# Shaping a minibinder against a carboxymuconolactone decarboxylase-like protein

A histidine sits in a loop of the target, with aspartates and a lysine close by, forming a polar landmark beside a stretch of largely hydrophobic helical surface. The target is a carboxymuconolactone decarboxylase-like domain-containing protein from the Nitrospinae/Tectomicrobia group, and its designed partner is a 63-residue minibinder. Every structure and binding verdict here comes from computation rather than measurement.

Target sequence: MQKPPFIEALEKNAPELLPDAAKNVDFLNADTALPAKVKLLMAAMVDAIKSHPDGVKALVGMARQKGASEDEIKDTLRVVLAMDGMPGFVTATAAYQ

Starting binder: SGWSKSSLLILAVMLYDYSGNEDAAELIRDVDNAEDDDEAYDILIEFLEEHGMDKLAEEVKSR

Here is the predicted structure of the unmutated complex.
């Protein structure tokens, strides 16, 4: 199996720029300036726009665990529909899978 | 480990977003379906090592 090409390039040429995965995970999962549920829904919108339905399902599920209501999830999907249209919106419906 | 299942799931999503690789999409599903933190950890570590991401695997193990 192949490691992602960008990881290989960073490991070879600029290892100090590899993402600090633990810190990024902790940031998304914590209440900071924004509640964790809000940041997780924002991340789910990014995945919807990128056509990553498995990411949408996972991130919305985690947002629910952090207290996101179904109305808050609907608002998130409406933002995707408003800004990206049907392609992002179709992917965003993975929130209900 | 010092990782919860939810934290490992976020990491799996980040790996998918970084690569766009369908193997990473399967990782998300496998971690999400894990029964507990230890199973999720083992799934994630095995994925990293099988894909040659040894530095990231060591970062995860060091927590």
């Amino acid at each position: 199996m192949q490691k992602p090409p960008f990881i290989e390039a960073l490991e070879k040429n600029a290892p100090e720029l590899l993402p600090d995965a633990a810190k990024n995970v902790d940031f998304l999962n914590a209440d900071t300036a924004l509640p964790a549920k809000v940041k997780l829904l924002m991340a789910a919108m990014v995945d919807a726009i990128k056509s990553h339905p498995d990411g949408v399902k996972a991130l919305v599920g985690m947002a629910r665990q952090k207290g996101a209501s179904e109305d808050e999830i609907k608002d998130t999907l409406r933002v995707v529909l408003a800004m990206d249209g049907m392609p992002g919106f179709v992917t965003a419906t993975a929130a209900y899978q | 480990s010092g990782w919860s299942k939810s934290s490992l799931l976020i990491l799996a999503v980040m790996l998918y977003d970084y690569s766009g690789n369908e193997d990473a999409a399967e990782l998300i599903r496998d971690v999400d379906n894990a029964e507990d933190d230890d199973e999720a950890y083992d799934i994630l570590i095995e994925f990293l090592e099988e894909h040659g991401m040894d530095k990231l695997a060591e970062e995860v193990k060091s927590r």

In the starting model, binder helix 1 lays L9, I10, L11, V13 and M14 across a surface that includes target V25, L28, L59 and M62. Binder Y16 and D17 meet the histidine, target H52, while binder R29 and R63 form salt bridges with target D54 and D26, respectively.

Each candidate is built from the best design so far, the incumbent, and compared with it. Residues belong to the binder unless labelled as the target's.

## 1. S7A/L9I

Judged against the incumbent, S7A/L9I confers essentially no change in predicted binding. In helix 1, alanine lacks the hydroxyl with which S7 hydrogen-bonds to target N29, and I9 keeps target M62 but lets go of target A58. D17 also loses a backbone hydrogen bond with target K50. These contacts appear dispensable or compensated, and the starting design stays.

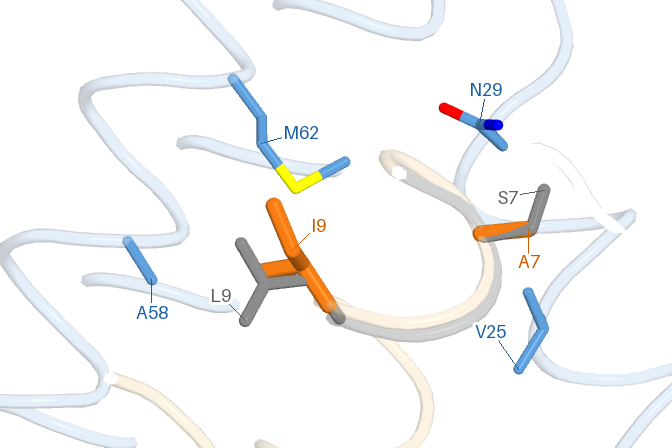
S7A and L9I beside target V25, N29, A58 and M62, with old side chains gray, new ones orange and target residues blue. Dashes in these pictures mark polar contacts in a single prediction; the text counts only contacts that most of the models share.

## 2. S7L/Y18I/D23M/E59Y

The S7L/Y18I/D23M/E59Y mutant looks like a step backward in prediction. It removes the hydroxyl that bonds to target N29 and the ring that rests on target F6 and P19, along with acids near target M1 and D20. The candidate cannot be placed reliably on the target, so its new contacts are unknown.

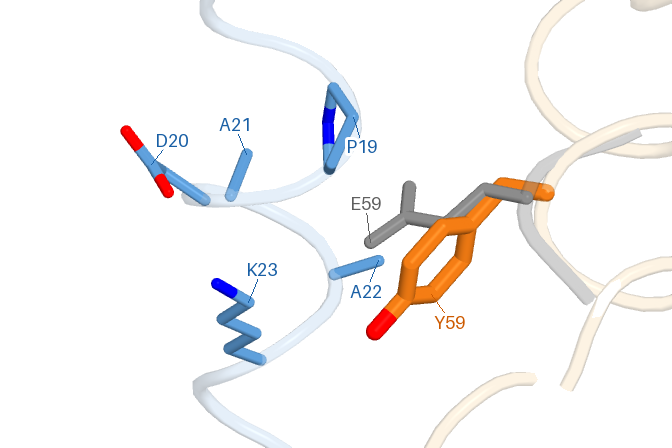
E59Y near target residues P19 to K23.

## 3. E50Q/G52F/E59K

Status of E50Q/G52F/E59K: predicted affinity diminished versus the incumbent. E50 only grazes target M1 and E59 lies near target D20, while the loop residue G52 makes a backbone hydrogen bond with target K3. Phenylalanine may disfavor a loop shape that glycine allows, but no dependable model is available to test that idea.

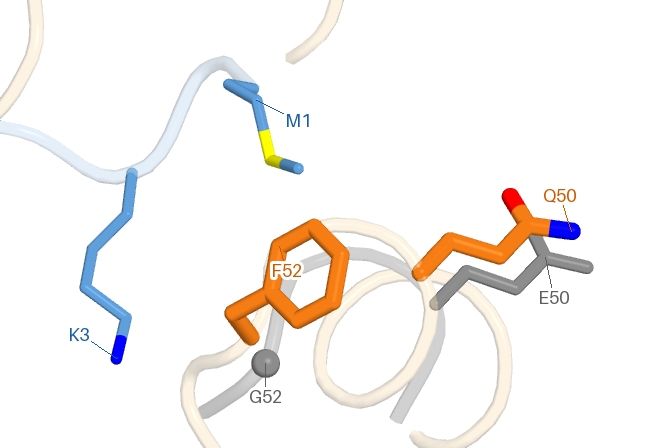
G52F and E50Q with target M1 and K3.

## 4. L9V/E59S/R63L

What L9V/E59S/R63L does is reduce predicted binding. Valine shortens a side chain that lies against target A58 and M62, and leucine cannot reproduce the salt bridge from the terminal R63 to target D26. These costs may outweigh any relief from removing the acid near target D20, though the binding arrangement is unresolved.

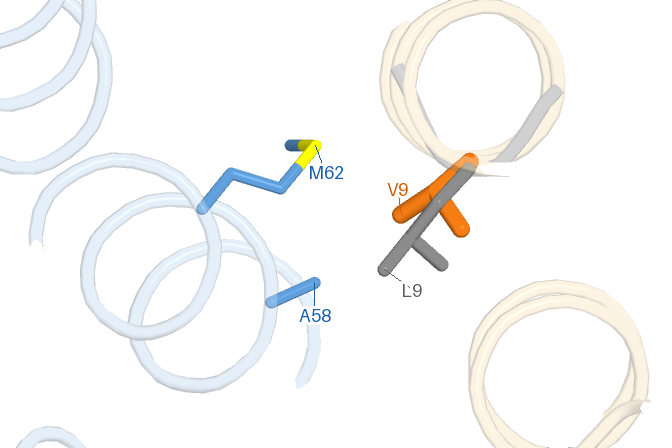
L9V beside target A58 and M62.

## 5. D17F/Y18E

D17F/Y18E versus the incumbent: far weaker, by prediction. At the end of helix 1, D17 hydrogen-bonds to target H52 and Y18 covers target F6 and P19. The candidate finds no convincing placement, plausibly because it offers a ring to the polar patch and a charge to the nonpolar one.

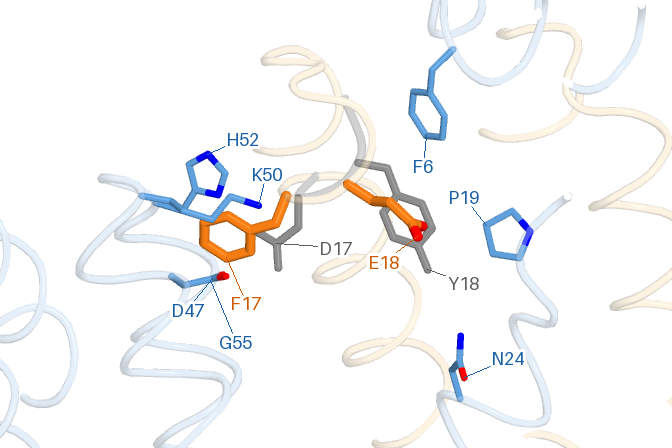
D17F and Y18E laid onto the earlier design's pose, near target F6, P19, D47, K50 and H52.

## 6. S6Y/L11E/R29S/H51Y

Judged against the incumbent, S6Y/L11E/R29S/H51Y confers greatly diminished binding in the calculation. A charge replaces the leucine touching target V25, and serine cannot form the salt bridge to target D54. Tyrosines also add bulk at positions that faced target M62 and M1. The modelled complex is too uncertain to apportion blame.

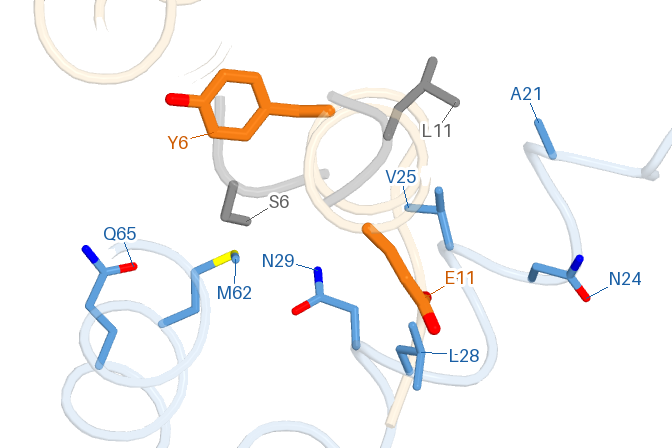
S6Y and L11E superimposed on the earlier design's pose, with target V25, N29, M62 and Q65.

## 7. Y16H

The Y16H mutant looks like an improvement in predicted binding. Both the old and the new ring on helix 1 rest against target H52, so the contacts do not explain the gain. The smaller, more polar imidazole may better suit this charged neighborhood. Y16H is carried forward.

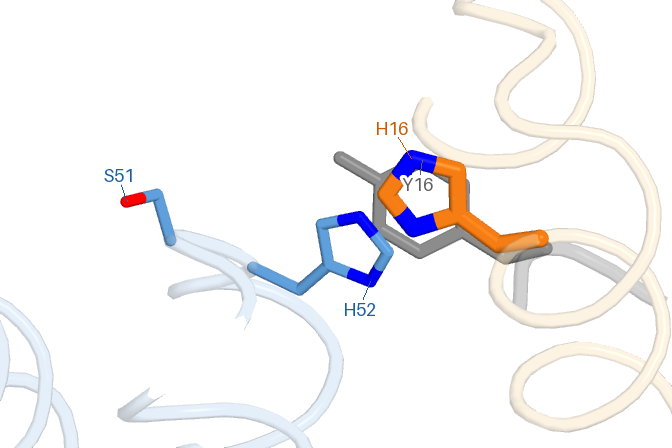
Y16H next to target S51 and H52.

## 8. R29H

Status of R29H: computed affinity sharply diminished versus the incumbent. From helix 2, R29 lies against target D54 and pairs with its charge. Histidine is shorter and mostly neutral, and with it the binder has no trustworthy docked position. Because the substitution stands alone, it strongly suggests that arginine's reach and charge matter here.

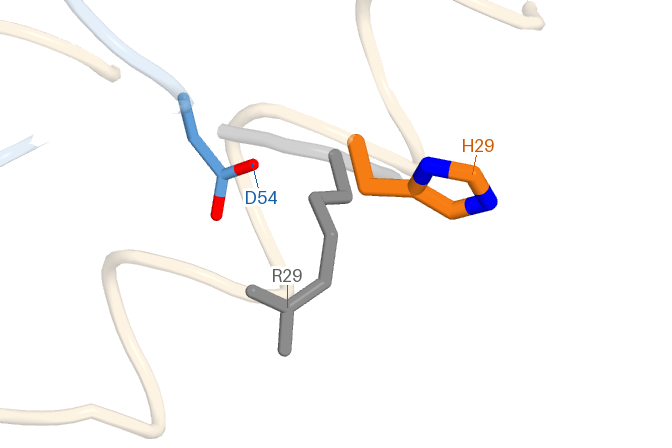
R29H opposite target D54.

## 9. I10L/Y18N/M53W/K55N

The effect of I10L/Y18N/M53W/K55N is to reduce modelled binding. L10 keeps most of the hydrophobic partners of I10, exchanging target N29 for target L40, and W53 sits more firmly on target K3 and P4. However, N18 loses light contacts with target P19 and N24, and N55 largely withdraws from target E11. The losses may outweigh the gains, but no substitution is isolated.

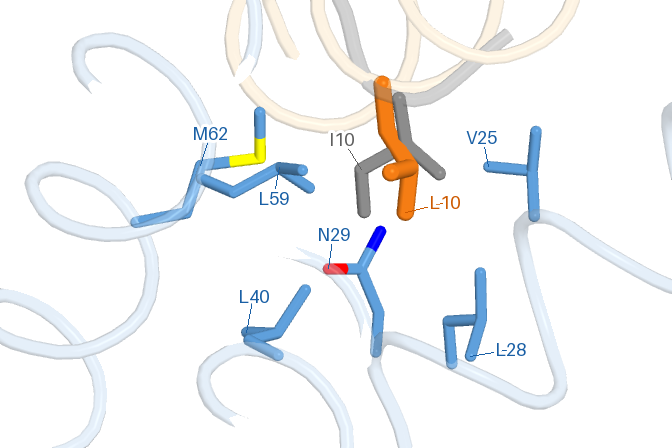
I10L among target V25, L28, N29, L40 and M62.

## 10. D23E/E59Q

D23E/E59Q versus the incumbent: predicted to be weaker. The longer E23 reaches from helix 2 to target M1 and hydrogen-bonds to its backbone. In helix 4, Q59 sheds the like-charge pairing with target D20 and settles against target P15 and E16. Both changes look helpful, so the contacts leave the result unexplained.

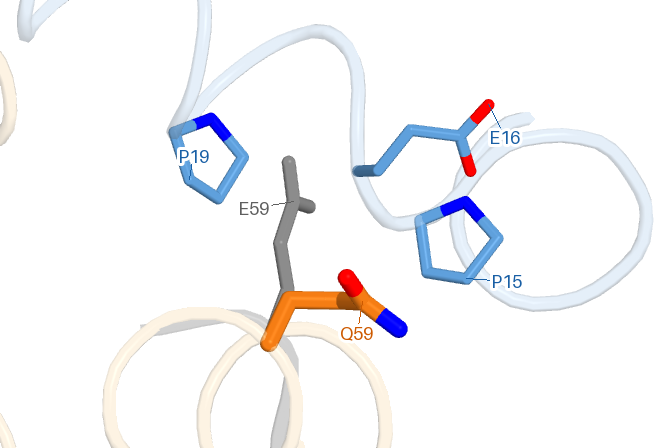
E59Q with target P15, E16 and P19, the old binder laid onto the new pose.

## 11. S6M/I28K

Judged against the incumbent, S6M/I28K confers much poorer predicted binding. S6 touches target M62 and I28 touches target D54, so methionine and lysine might seem natural partners for them. Yet no credible complex emerges. The longer side chains may crowd the interface, or lysine may disturb the packing of helix 2.

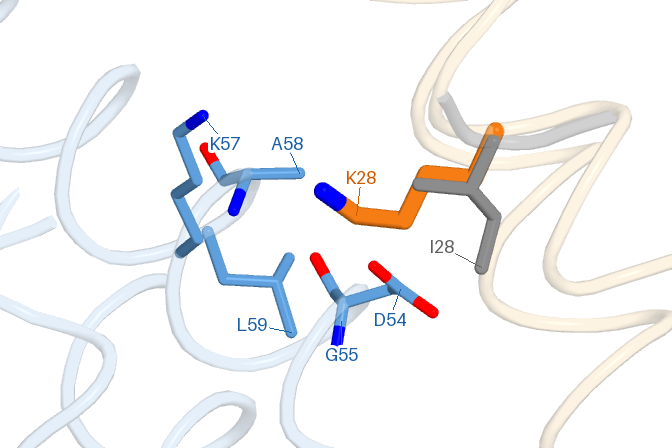
I28K laid onto the earlier design's pose, beside target D54, G55, K57 and A58.

## 12. Y18W

The Y18W mutant looks like a wash in prediction. In the incumbent's model, Y18 only brushes target F6, P19 and N24, whereas the broader indole lies snugly against target F6, P19 and A21. The patch evidently has room for tryptophan, but the closer fit brings no clear gain, and the Y16H design stays.

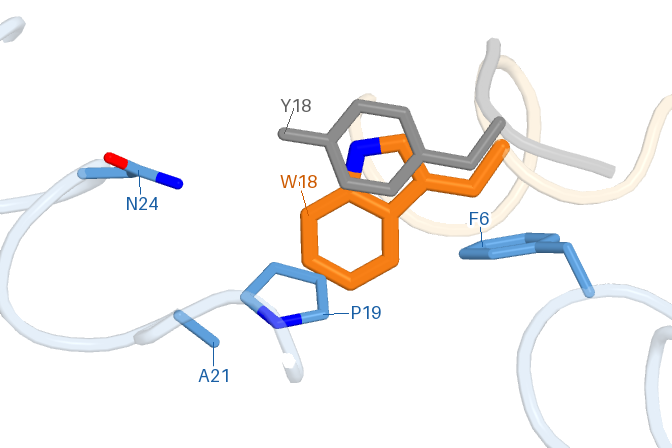
Y18W with target F6, P19, A21 and N24.

## 13. S6D/H16T/H51F

Status of S6D/H16T/H51F: expected affinity diminished versus the incumbent. D6 eases away from target M62, while T16 still meets target H52. F51 keeps target M1 and adds a main-chain hydrogen bond with target K3, and D17 gains a salt bridge to target K50. Loss of the ring at position 16 is a possible cause, though the contacts do not establish it.

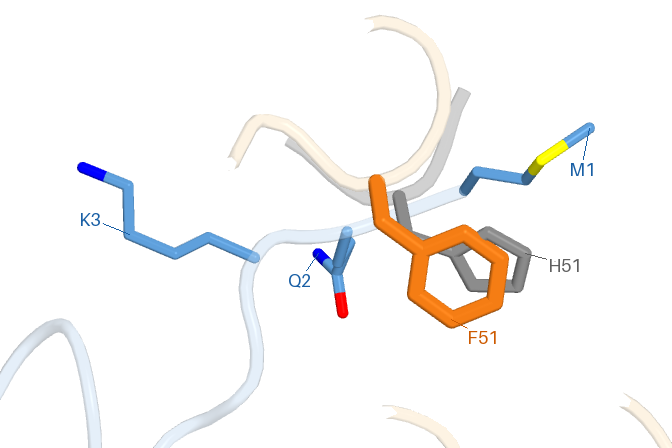
H51F beside target M1, Q2 and K3.

## 14. D17N

What D17N does is leave predicted binding about as it was. The amide retains the hydrogen bond to target H52 and turns a like-charge encounter with target D47 into a hydrogen bond. At target K50, packing replaces a backbone hydrogen bond. The negative charge seems unnecessary, but removing it brings no clear advantage, and D17 stays.

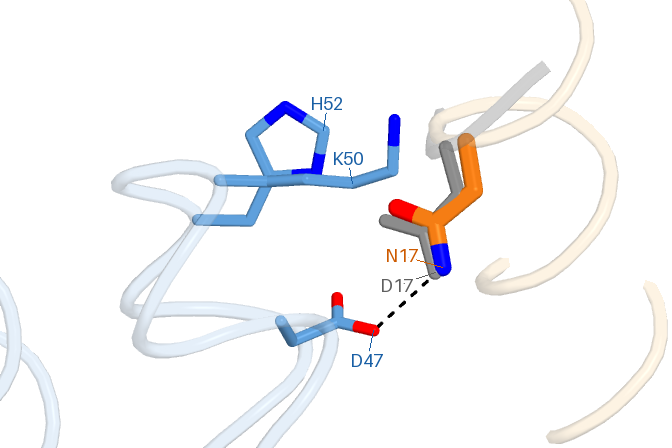
D17N among target D47, K50 and H52.

## 15. S6D/D32E/H51F

S6D/D32E/H51F versus the incumbent: stronger, as computed. D6 maintains contact with target M62, E32 skims target K57 and A58, and F51 trades packing against target M1 for a main-chain hydrogen bond with target K3. Candidate 13 shares S6D and H51F, so keeping H16, adding E32, or both must account for the difference between them. All three substitutions are carried forward.

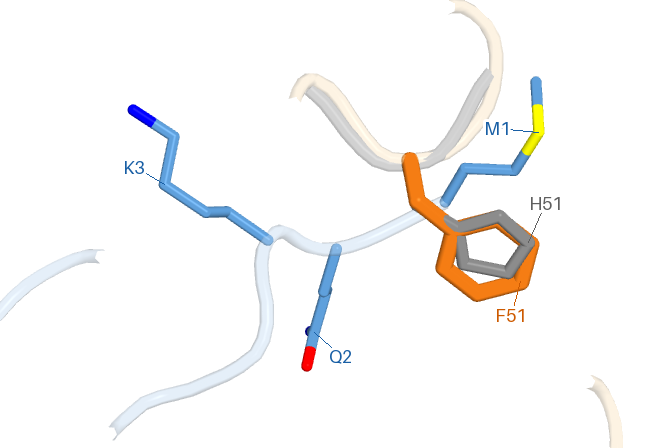
H51F alongside the target's N-terminal M1, Q2 and K3.

## 16. Y18W/I28V/E32N/K55F

Judged against the incumbent, Y18W/I28V/E32N/K55F confers improved predicted binding. W18 covers target P19 as well as target F6, and F55 in helix 4 leaves target E11 for the nonpolar target L18 and P19. V28 keeps target D54, N32 closes onto target A58 and D17 onto target K50, although F51 loses its bond with target K3.

Since Y18W alone was neutral in an earlier background, the gain probably involves its companions, perhaps through two rings sharing one hydrophobic patch. This candidate becomes the incumbent.

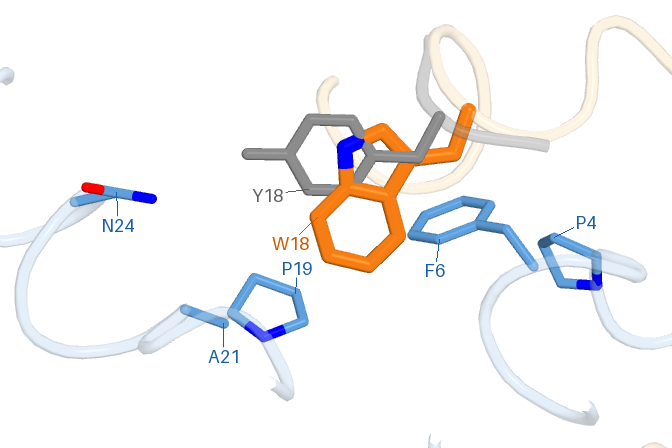
Y18W near target P4, F6, P19, A21 and N24.

## 17. D17E/N21T/M53L/L56K

The D17E/N21T/M53L/L56K mutant looks like a large step backward in modelled binding. E17 forms a salt bridge with target K50 but remains near the like charge of target D47. T21 releases target M1, L53 leaves target P4, and both L53 and K56 merely graze target N13.

The whole binder shifts, bringing W3, Y41 and I45 onto target F6 while L11, V13 and W18 lose target V25, G55 and P19, respectively. The new contacts apparently cannot make up for unseating helix 1.

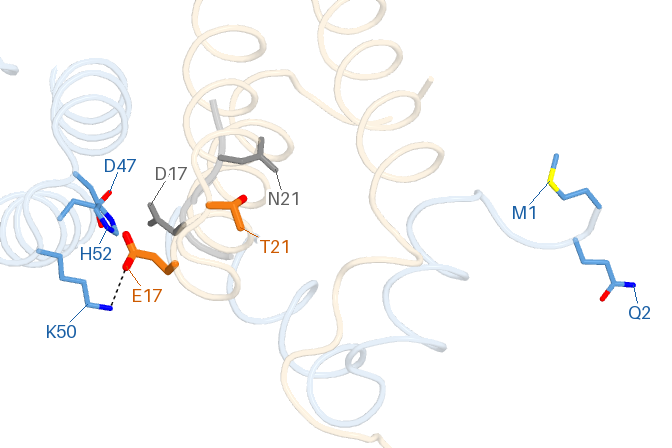
D17E and N21T with target M1, D47, K50 and H52.

## 18. S19T/F51V

Status of S19T/F51V: predicted affinity improved over the incumbent. S19 has no consistent partner, whereas threonine, with its extra methyl group, nestles against target M1 and P4. V51 keeps target M1 and restores the main-chain hydrogen bond with target K3, and M53 gains target I7. Together they seem to seat the target's N-terminal segment better, and both are kept.

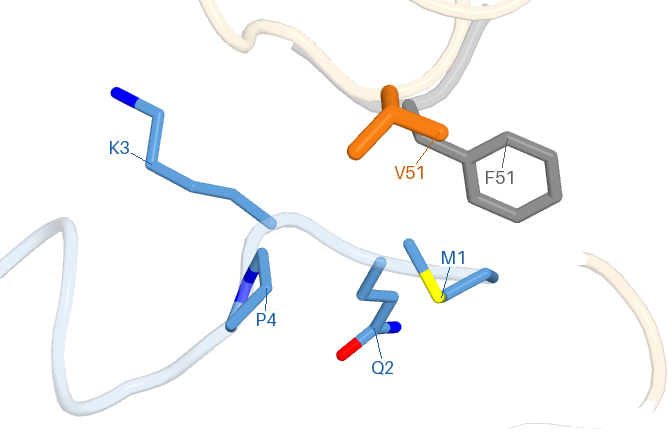
F51V beside target residues M1 to P4.

## 19. S7R/V51P/E59Q

What S7R/V51P/E59Q does is greatly reduce predicted binding. R7 gives up the hydrogen bond to target N29 for contact with target V25 and a salt bridge to target D26. Q59 bonds to the backbone of target P19 and A21 instead of target A22.

P51 loses the bond with target K3 and scarcely reaches target M1, while T19 loses target P4 and D23 its bond to target M1. Proline, which has no backbone NH, may distort helix 3 and loosen this region, though its effect is not isolated.

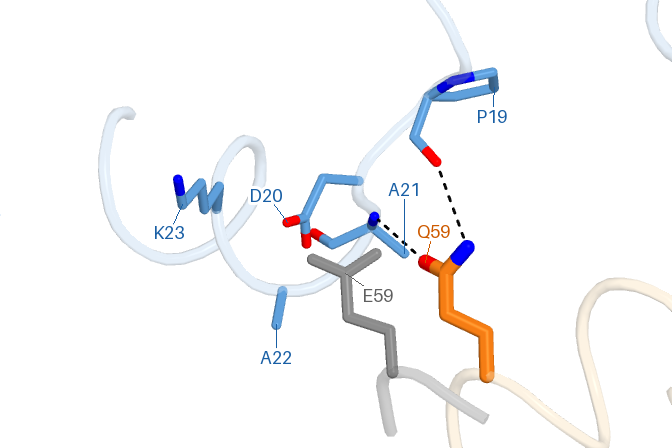
E59Q with target residues P19 to K23.

## The resulting design

Candidate 18 is the overall best, with a confidently modelled interface and far better predicted binding than the start. It carries S6D/Y16H/Y18W/S19T/I28V/D32N/H51V/K55F.

Final binder: SGWSKDSLLILAVMLHDWTGNEDAAELVRDVNNAEDDDEAYDILIEFLEEVGMDFLAEEVKSR

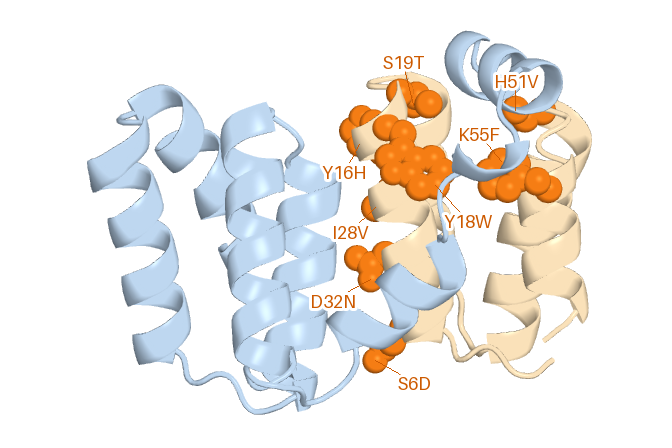
The final complex, with the target pale blue, the binder pale orange and side chains that differ from the start as orange spheres.

## What the target wants

The predictions favor a hydrophobic face on helix 1, with L9, I10, L11 and V13 spread over target V25, L28, L40, L59 and M62. At target H52, they favor histidine over tyrosine at position 16, and a short hydrogen-bonding side chain, aspartate or asparagine, at 17. Arginine at 29, paired with target D54, is the clearest requirement. R63 makes a similar pair with target D26, though it was never tested alone.

On the evidence of combined substitutions, the predictions also favor aromatic rings at 18 and 55 around target P19, and compact branched residues at 19 and 51 against the target's N-terminus, where V51 and G52 bond through their backbones to target K3.

They disfavor candidates with a charge at 11, 18 or 28, proline at 51 or bulk at 52, although each of these came with other changes. Apparent charge repairs also deserve caution: every candidate replacing E59 near target D20 fared worse, and new salt bridges brought no predicted gain where existing packing was lost.